Shaping a nanobody against an antibiotic biosynthesis monooxygenase

A phenylalanine on a helix, flanked by charged residues and lying beside a strand with backbone groups free to pair, was the most distinctive residue of this site. It belonged to the target, an antibiotic biosynthesis monooxygenase from Paracoccaceae. All structures and outcomes described here were computed, and none was measured in an experiment.

Target sequence: MRTVTLSGFLIARSLEEADRIAALLPAHAASTRAEPGCLSFEVWRSQADPVRFAVREVFADRAAFDRHQEALAASPWGRATSGVPRDYRITEGLAPAVLRGPVRPRERE

Starting nanobody sequence: DVQLVESGGGLVQPGGSLRLSCAASGFTIDDYVMSWFRQAPGKEREFIGAILWRFNSKYYAVSEKGRFTISRDNSKNTLYLQMNSLRPEDTAVYYCAAKKGLLGILSSDSYDYWGQGTLVTVSS

Structure prediction before any mutation:
Amino acid sequence: MRTVTLSGFLIARSLEEADRIAALLPAHAASTRAEPGCLSFEVWRSQADPVRFAVREVFADRAAFDRHQEALAASPWGRATSGVPRDYRITEGLAPAVLRGPVRPRERE
Amino acid sequence: DVQLVESGGGLVQPGGSLRLSCAASGFTIDDYVMSWFRQAPGKEREFIGAILWRFNSKYYAVSEKGRFTISRDNSKNTLYLQMNSLRPEDTAVYYCAAKKGLLGILSSDSYDYWGQGTLVTVSS
Repeated sequence: MRTVTLSGFLIARSLEEADRIAALLPAHAASTRAEPGCLSFEVWRSQADPVRFAVREVFADRAAFDRHQEALAASPWGRATSGVPRDYRITEGLAPAVLRGPVRPRERE
Repeated sequence: DVQLVESGGGLVQPGGSLRLSCAASGFTIDDYVMSWFRQAPGKEREFIGAILWRFNSKYYAVSEKGRFTISRDNSKNTLYLQMNSLRPEDTAVYYCAAKKGLLGILSSDSYDYWGQGTLVTVSS
């Protein structure tokens, strides 16, 4: 089992850009979670720094991760976030981390 | 006609820094996914990181733990890897690689073009 785990930040260049990204996020998250091999997909906007979006994603294998990257490039969210800086870390492993998604930020919406 | 040429490798003491360069010819690097890989003796080729210019994204393997930075200079058609706080386990041949398209960015087999590599040796 070689899951692909990605975590980090998407950092909008302005609050206007962040607002546009946030508007597209629910549809994007729903589509991503429906992809075969998406085990977890969480993106949420920081209340403390509203240009920052925390990202945590888990895919079953490289093929699932690759299909997501292709779908992302063609998606409205992917196009709207084109050129937005990302700073990501990626782990592949045979020993799966127990990847329960991040605590849902109910108080931070 | 496409060529990638790495340079900047050498012998460095633990804790030191090196900047590797990858000069590209025959294509414009901003149209490609550009990546660094390394291969230590007796090990498989290991993904270090990638830069996806059109999406303004950088991806780093967790193992580098913030010590490495990928950058580029489009006017020189050159990709860089800045390596800080080097350790003996960073000793490897470092390769740059390029592919057109986003699929398989983590998989060495998916890359179309490779440089011949530059040796980095970190020893006390």

Residues were numbered sequentially along each chain, without an antibody scheme. In the starting model, the binder's CDR2 and adjoining framework ran along the target strand from Arg86 to Ile90, with binder Tyr60 and Val62 hydrogen-bonded to it backbone to backbone. CDR3 lay against the target helix bearing Arg62, Asp66, Glu70 and that phenylalanine, Phe65. Each round altered the current lead, meaning the best design so far, and was judged against it.

In round 1, R54M left predicted binding essentially unchanged. Arg54 in CDR2 had no stable partner, whereas methionine rested on target Ala73, and neighboring Phe55 picked up target Leu72, Gly78 and Arg86. The added contacts brought no clear benefit, and the starting design remained the current lead.

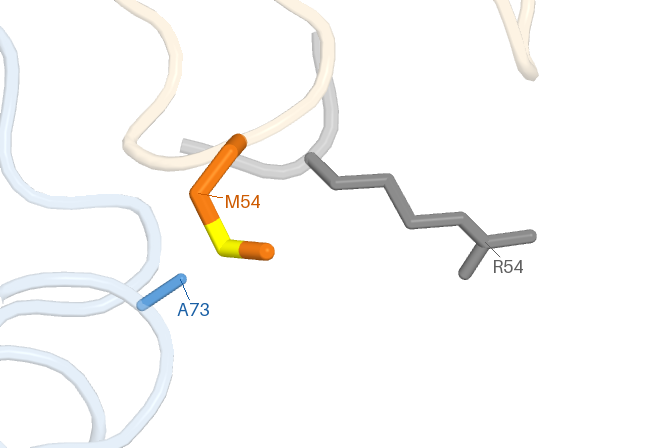
R54M near target Ala73, with the old side chain in gray, the new one in orange and target residues in blue. Dashes in these pictures mark polar contacts in a single prediction; the description keeps to bonds found in a majority of the models.

Round 2 tried L102P, and predicted affinity stayed about level. Leucine and proline alike only grazed target Gln69, suggesting that this CDR3 side chain contributed little. Leucine was retained.

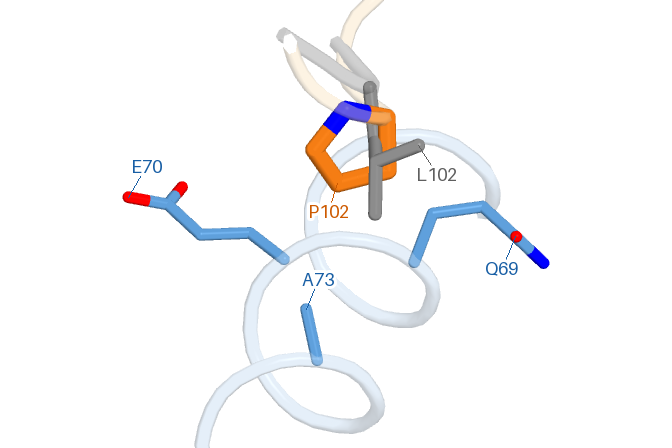
L102P beside target Gln69, Glu70 and Ala73.

With S57G+I105V in round 3, predicted affinity fell. Ser57 in CDR2 had lain against target Arg86, and Ile105 in CDR3 against Phe65, but the variant could not be placed reliably on the target. Both mutations trimmed a contacting side chain, so neither could be blamed alone, and both were dropped.

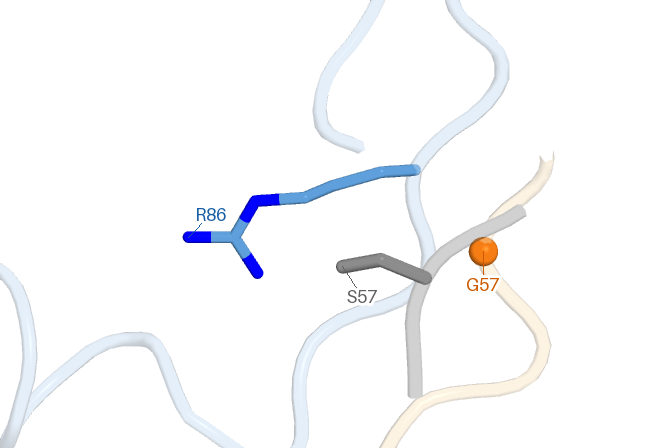
S57G next to target Arg86.

L106F, in round 4, reduced predicted binding. Leu106 in CDR3 had nestled among target Val4, Arg62, Phe65 and Ile90, with its backbone hydrogen-bonded to Arg62. Phenylalanine gave no dependable model of the complex and was rejected. Its rigid ring was probably too bulky for a recess that accommodated leucine.

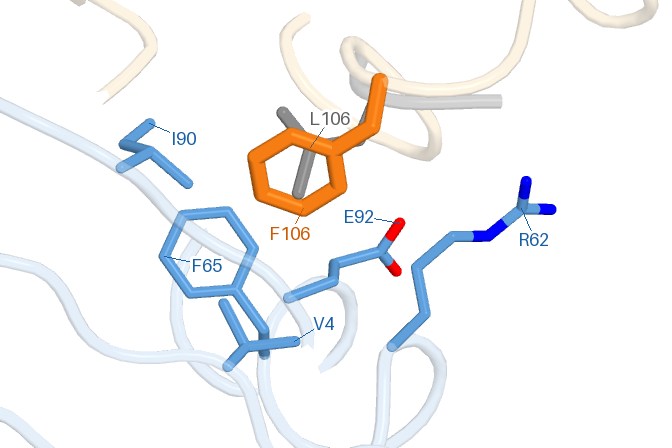
L106F among target Val4, Arg62, Phe65, Ile90 and Glu92.

Round 5 introduced L103I, and predicted affinity rose. Leucine at this CDR3 position had touched target Asp66 and Glu70; isoleucine kept both and added Gln69, while binder Leu106 reached Glu92. Branching closer to the backbone may have fitted the helix surface better. This variant became the current lead.

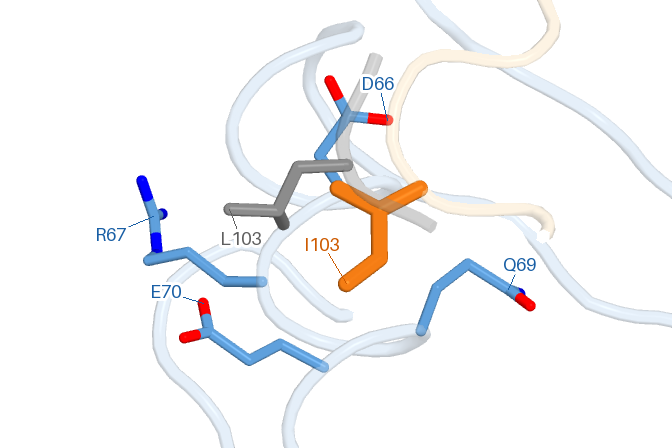
L103I alongside target Asp66, Arg67, Gln69 and Glu70.

In round 6, S57K sharply reduced predicted binding. In the current lead, Ser57 sat against target Arg86 and hydrogen-bonded to its backbone, whereas the lysine variant had no trustworthy placement. A long, positive side chain was presumably ill suited to a close approach beside an arginine, and serine stayed.

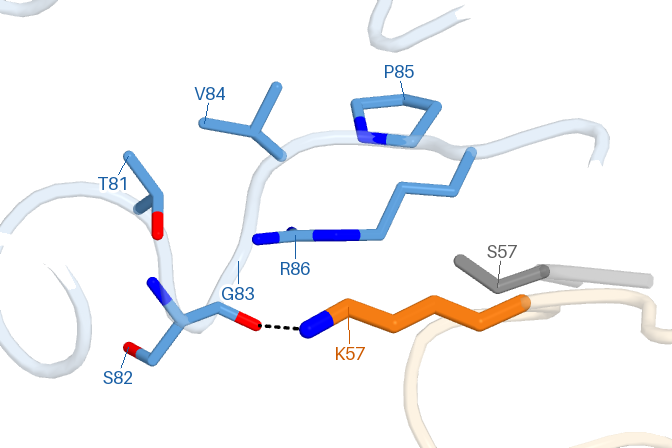
S57K beside the target stretch from Thr81 to Arg86.

Predicted binding was about the same after G104H in round 7. Gly104 in CDR3 had hydrogen-bonded to target Asp66 through its backbone, and histidine both hydrogen-bonded to that residue and leaned on it. The exchange appeared roughly even, and histidine was not adopted.

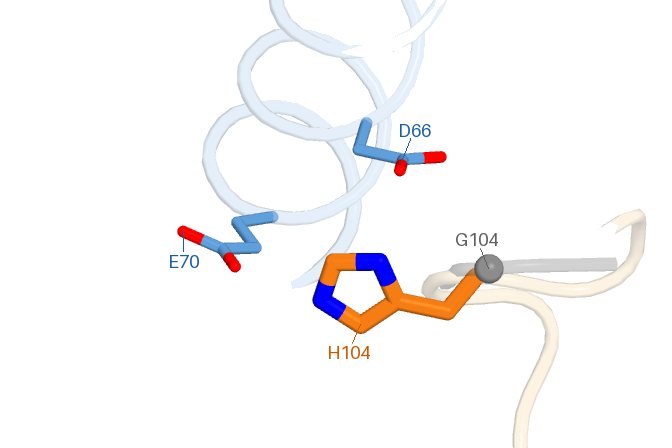
G104H with target Asp66 and Glu70.

Round 8 combined I105F+L106R, and predicted affinity fell steeply. Ile105 had only brushed target Phe65, while Leu106 had fitted against Val4, Arg62, Ile90 and Glu92. No reliable complex emerged, and the pair was discarded. Placing a positive charge in a partly hydrophobic recess beside Arg62 was a plausible cause, although this round could not separate the mutations.

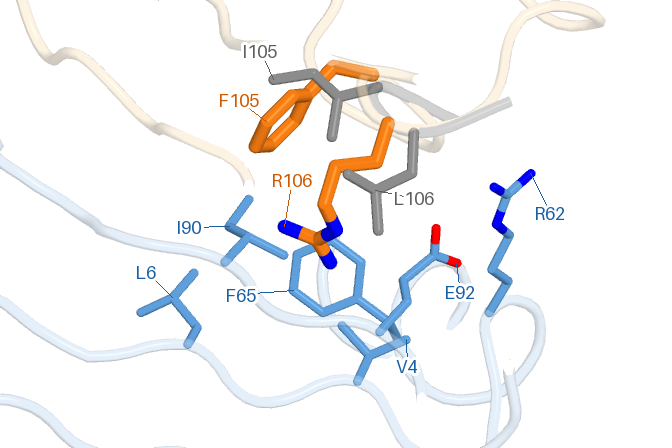
I105F+L106R laid onto the earlier design's pose, with target Val4, Leu6, Arg62, Phe65, Ile90 and Glu92.

F55S improved predicted binding in round 9. The CDR2 phenylalanine had covered target Ser82 and Gly83. Serine touched only Gly83, but nearby binder Ser57 gained a hydrogen bond to the backbone of target Val84. Removing the ring may have let CDR2 settle against the target loop. The current lead now carried F55S+L103I.

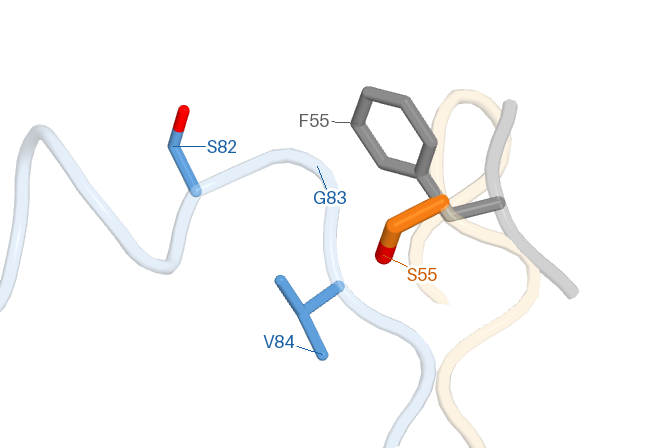
F55S near target Ser82, Gly83 and Val84.

Round 10 paired G104K+I105F, and predicted affinity rose substantially. Lys104 lay against target Asp66 in place of glycine's backbone hydrogen bond. Where Ile105 had scarcely reached target Phe65, Phe105 engaged Phe65, Gln69 and Ile90, spanning helix and strand. Binder Leu106 regained Phe65 and lost Glu92, while Ile103 gave up Asp66 and Gln69. Fuller hydrophobic packing and a positive charge near an acid could both have helped, though their shares could not be told apart here. Both mutations joined the current lead.

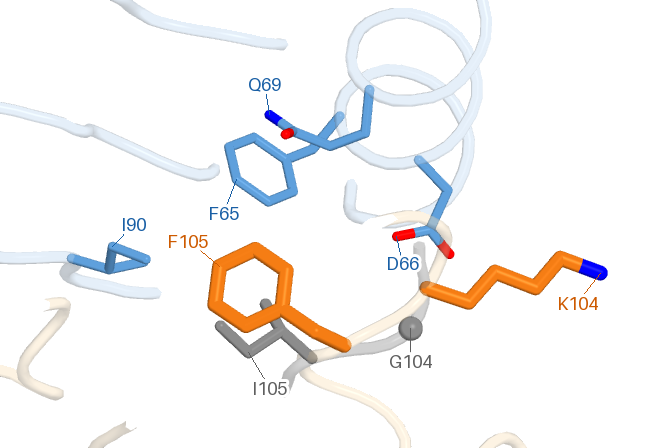
G104K+I105F with target Phe65, Asp66, Gln69 and Ile90.

After S57N in round 11, predicted binding was greatly reduced. Asparagine preserved the packing and hydrogen bond with target Arg86 but lost the bond to the Val84 backbone, and a new contact between binder Tyr59 and target Leu6 did not compensate. Taken with the glycine and lysine variants, this suggested a need for a short side chain with a hydroxyl, and serine was kept.

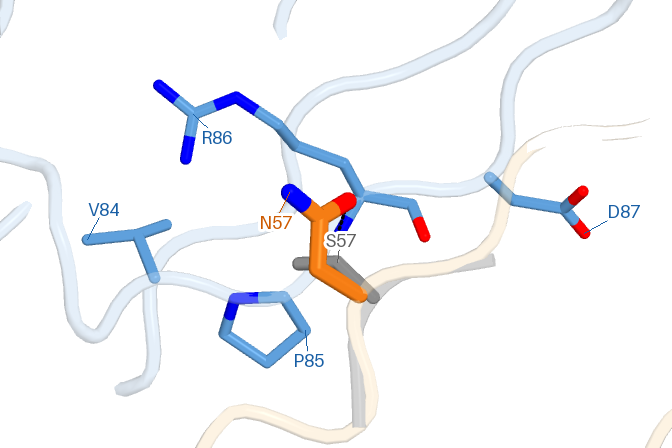
S57N beside target Val84, Pro85, Arg86 and Asp87.

Round 12 made the reversion K104G, and predicted affinity fell markedly. Glycine recovered its backbone hydrogen bond to target Asp66 but gave up the side-chain packing. This isolated a contribution from lysine, at least with Phe105 present. Charge complementarity might explain why lysine helped where a mostly neutral histidine had not, although no salt bridge was modelled and histidine was tested in an earlier design. Lys104 remained.

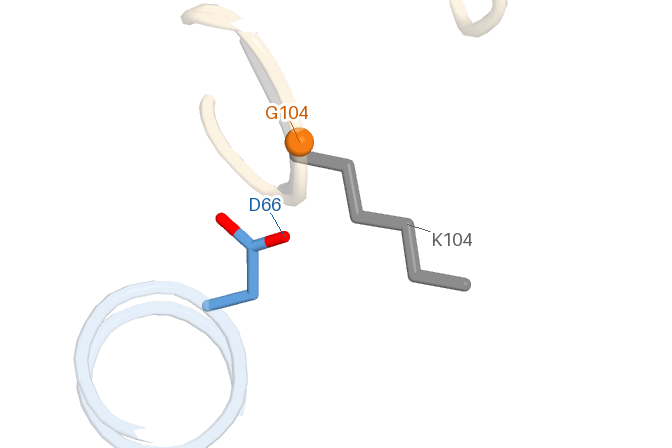
K104G next to target Asp66.

In round 13, F105M reduced predicted binding. Methionine lost the ring's contacts with target Phe65 and Gln69 and merely skimmed Ile90, though binder Ile103 regained Gln69. Like isoleucine before it, methionine seemed unable to cover this surface as a broad aromatic ring did, so phenylalanine stayed.

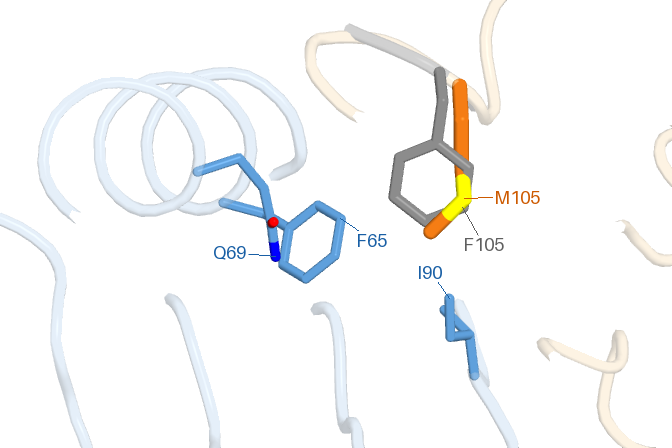
F105M among target Phe65, Gln69 and Ile90.

Y59V in round 14 brought a large fall in predicted affinity. Valine at this CDR2 position still touched target Tyr88 and Ile90, as tyrosine had, but binder Phe105 lost its contact with Ile90. The larger tyrosine probably supported a cluster joining both binder loops to the strand, and it was retained.

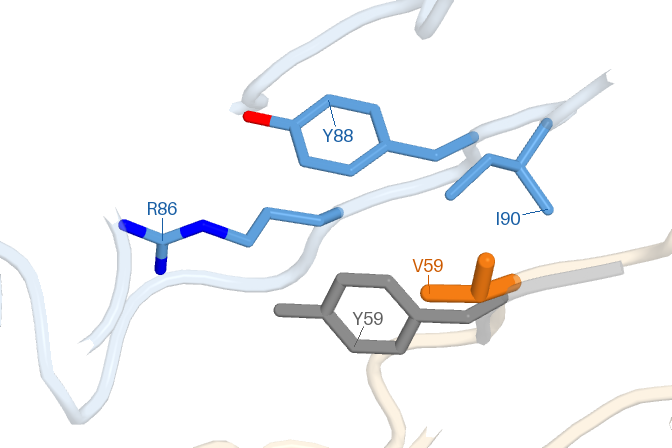
Y59V alongside target Arg86, Tyr88 and Ile90.

Round 15 tested S55G, and predicted binding was strongly reduced. Serine had rested on target Gly83, whereas glycine made only glancing contact with Gly83 and Pro85. Smaller was thus not always better here: glycine may have left too little surface or made CDR2 too flexible. The current lead kept serine.

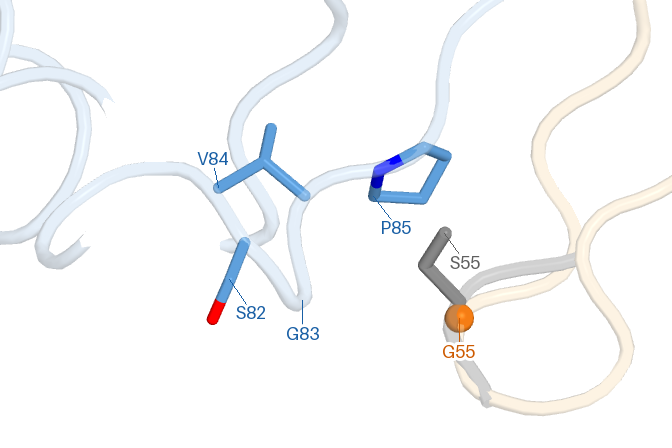
S55G near target Ser82, Gly83, Val84 and Pro85.

With L102W in round 16, predicted affinity fell. Leucine had hardly met target Gln69, while tryptophan spread over Gln69, Leu72 and Ala73, and binder Tyr59 gained target Leu6. These added contacts did not explain the loss, and the mutation was set aside.

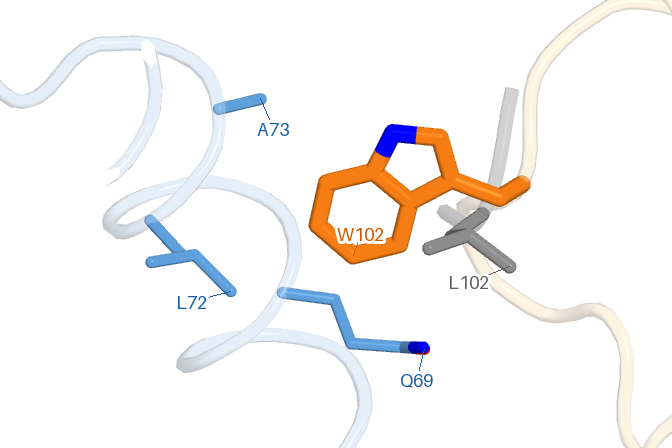
L102W beside target Gln69, Leu72 and Ala73.

I103K reduced predicted binding in round 17. Lysine kept isoleucine's contact with target Glu70 and also formed a salt bridge to it. An exposed ion pair often barely repays the cost of shedding water and fixing a flexible side chain, which may be why compact isoleucine fared better and stayed.

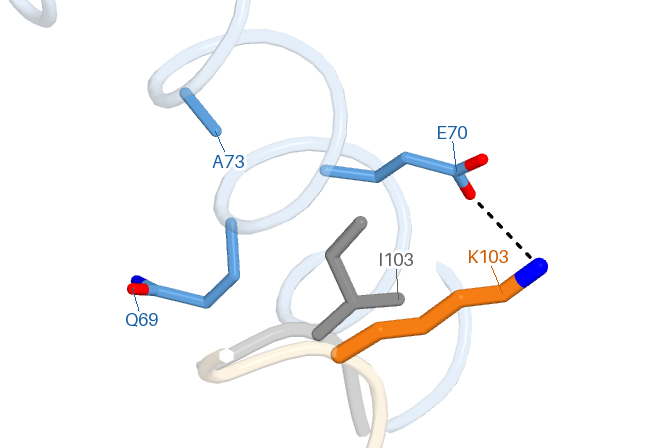
I103K with target Gln69, Glu70 and Ala73.

The best design overall was the one from round 10, carrying F55S+L103I+G104K+I105F. Its predicted binding was greatly improved over the start, and its interface was modelled with confidence.

Final nanobody sequence: DVQLVESGGGLVQPGGSLRLSCAASGFTIDDYVMSWFRQAPGKEREFIGAILWRSNSKYYAVSEKGRFTISRDNSKNTLYLQMNSLRPEDTAVYYCAAKKGLIKFLSSDSYDYWGQGTLVTVSS

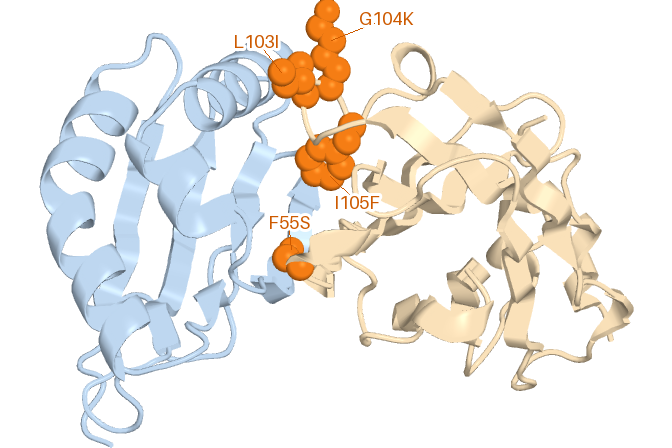
The whole final complex, with the target in pale blue, the binder in pale orange and side chains that differ from the start as orange spheres.

The predictions favored a binder that held the target's strand and helix together. Along the strand, binder Lys58, Tyr60 and Val62 paired their backbones with the stretch containing target Arg86, Tyr88 and Ile90. Around target Phe65 and Ile90, the preferred binder residues were aromatics at 59 and 105 and leucine at 106. Against the helix, the models favored a compact, branched isoleucine at 103 and lysine at 104 beside target Asp66, with binder Ser107 hydrogen-bonded to Arg62. Near the target loop, they favored small, polar serines at 55 and 57.

The predictions argued against glycine at 55 or 104, longer side chains at 57, aliphatic replacements for the rings at 59 and 105, and a ring at 55 or 106. Arginine at 106 was also suspect, though never tested alone. Extra contacts were no guarantee either, since tryptophan at 102 and a salt-bridging lysine at 103 each lowered predicted affinity.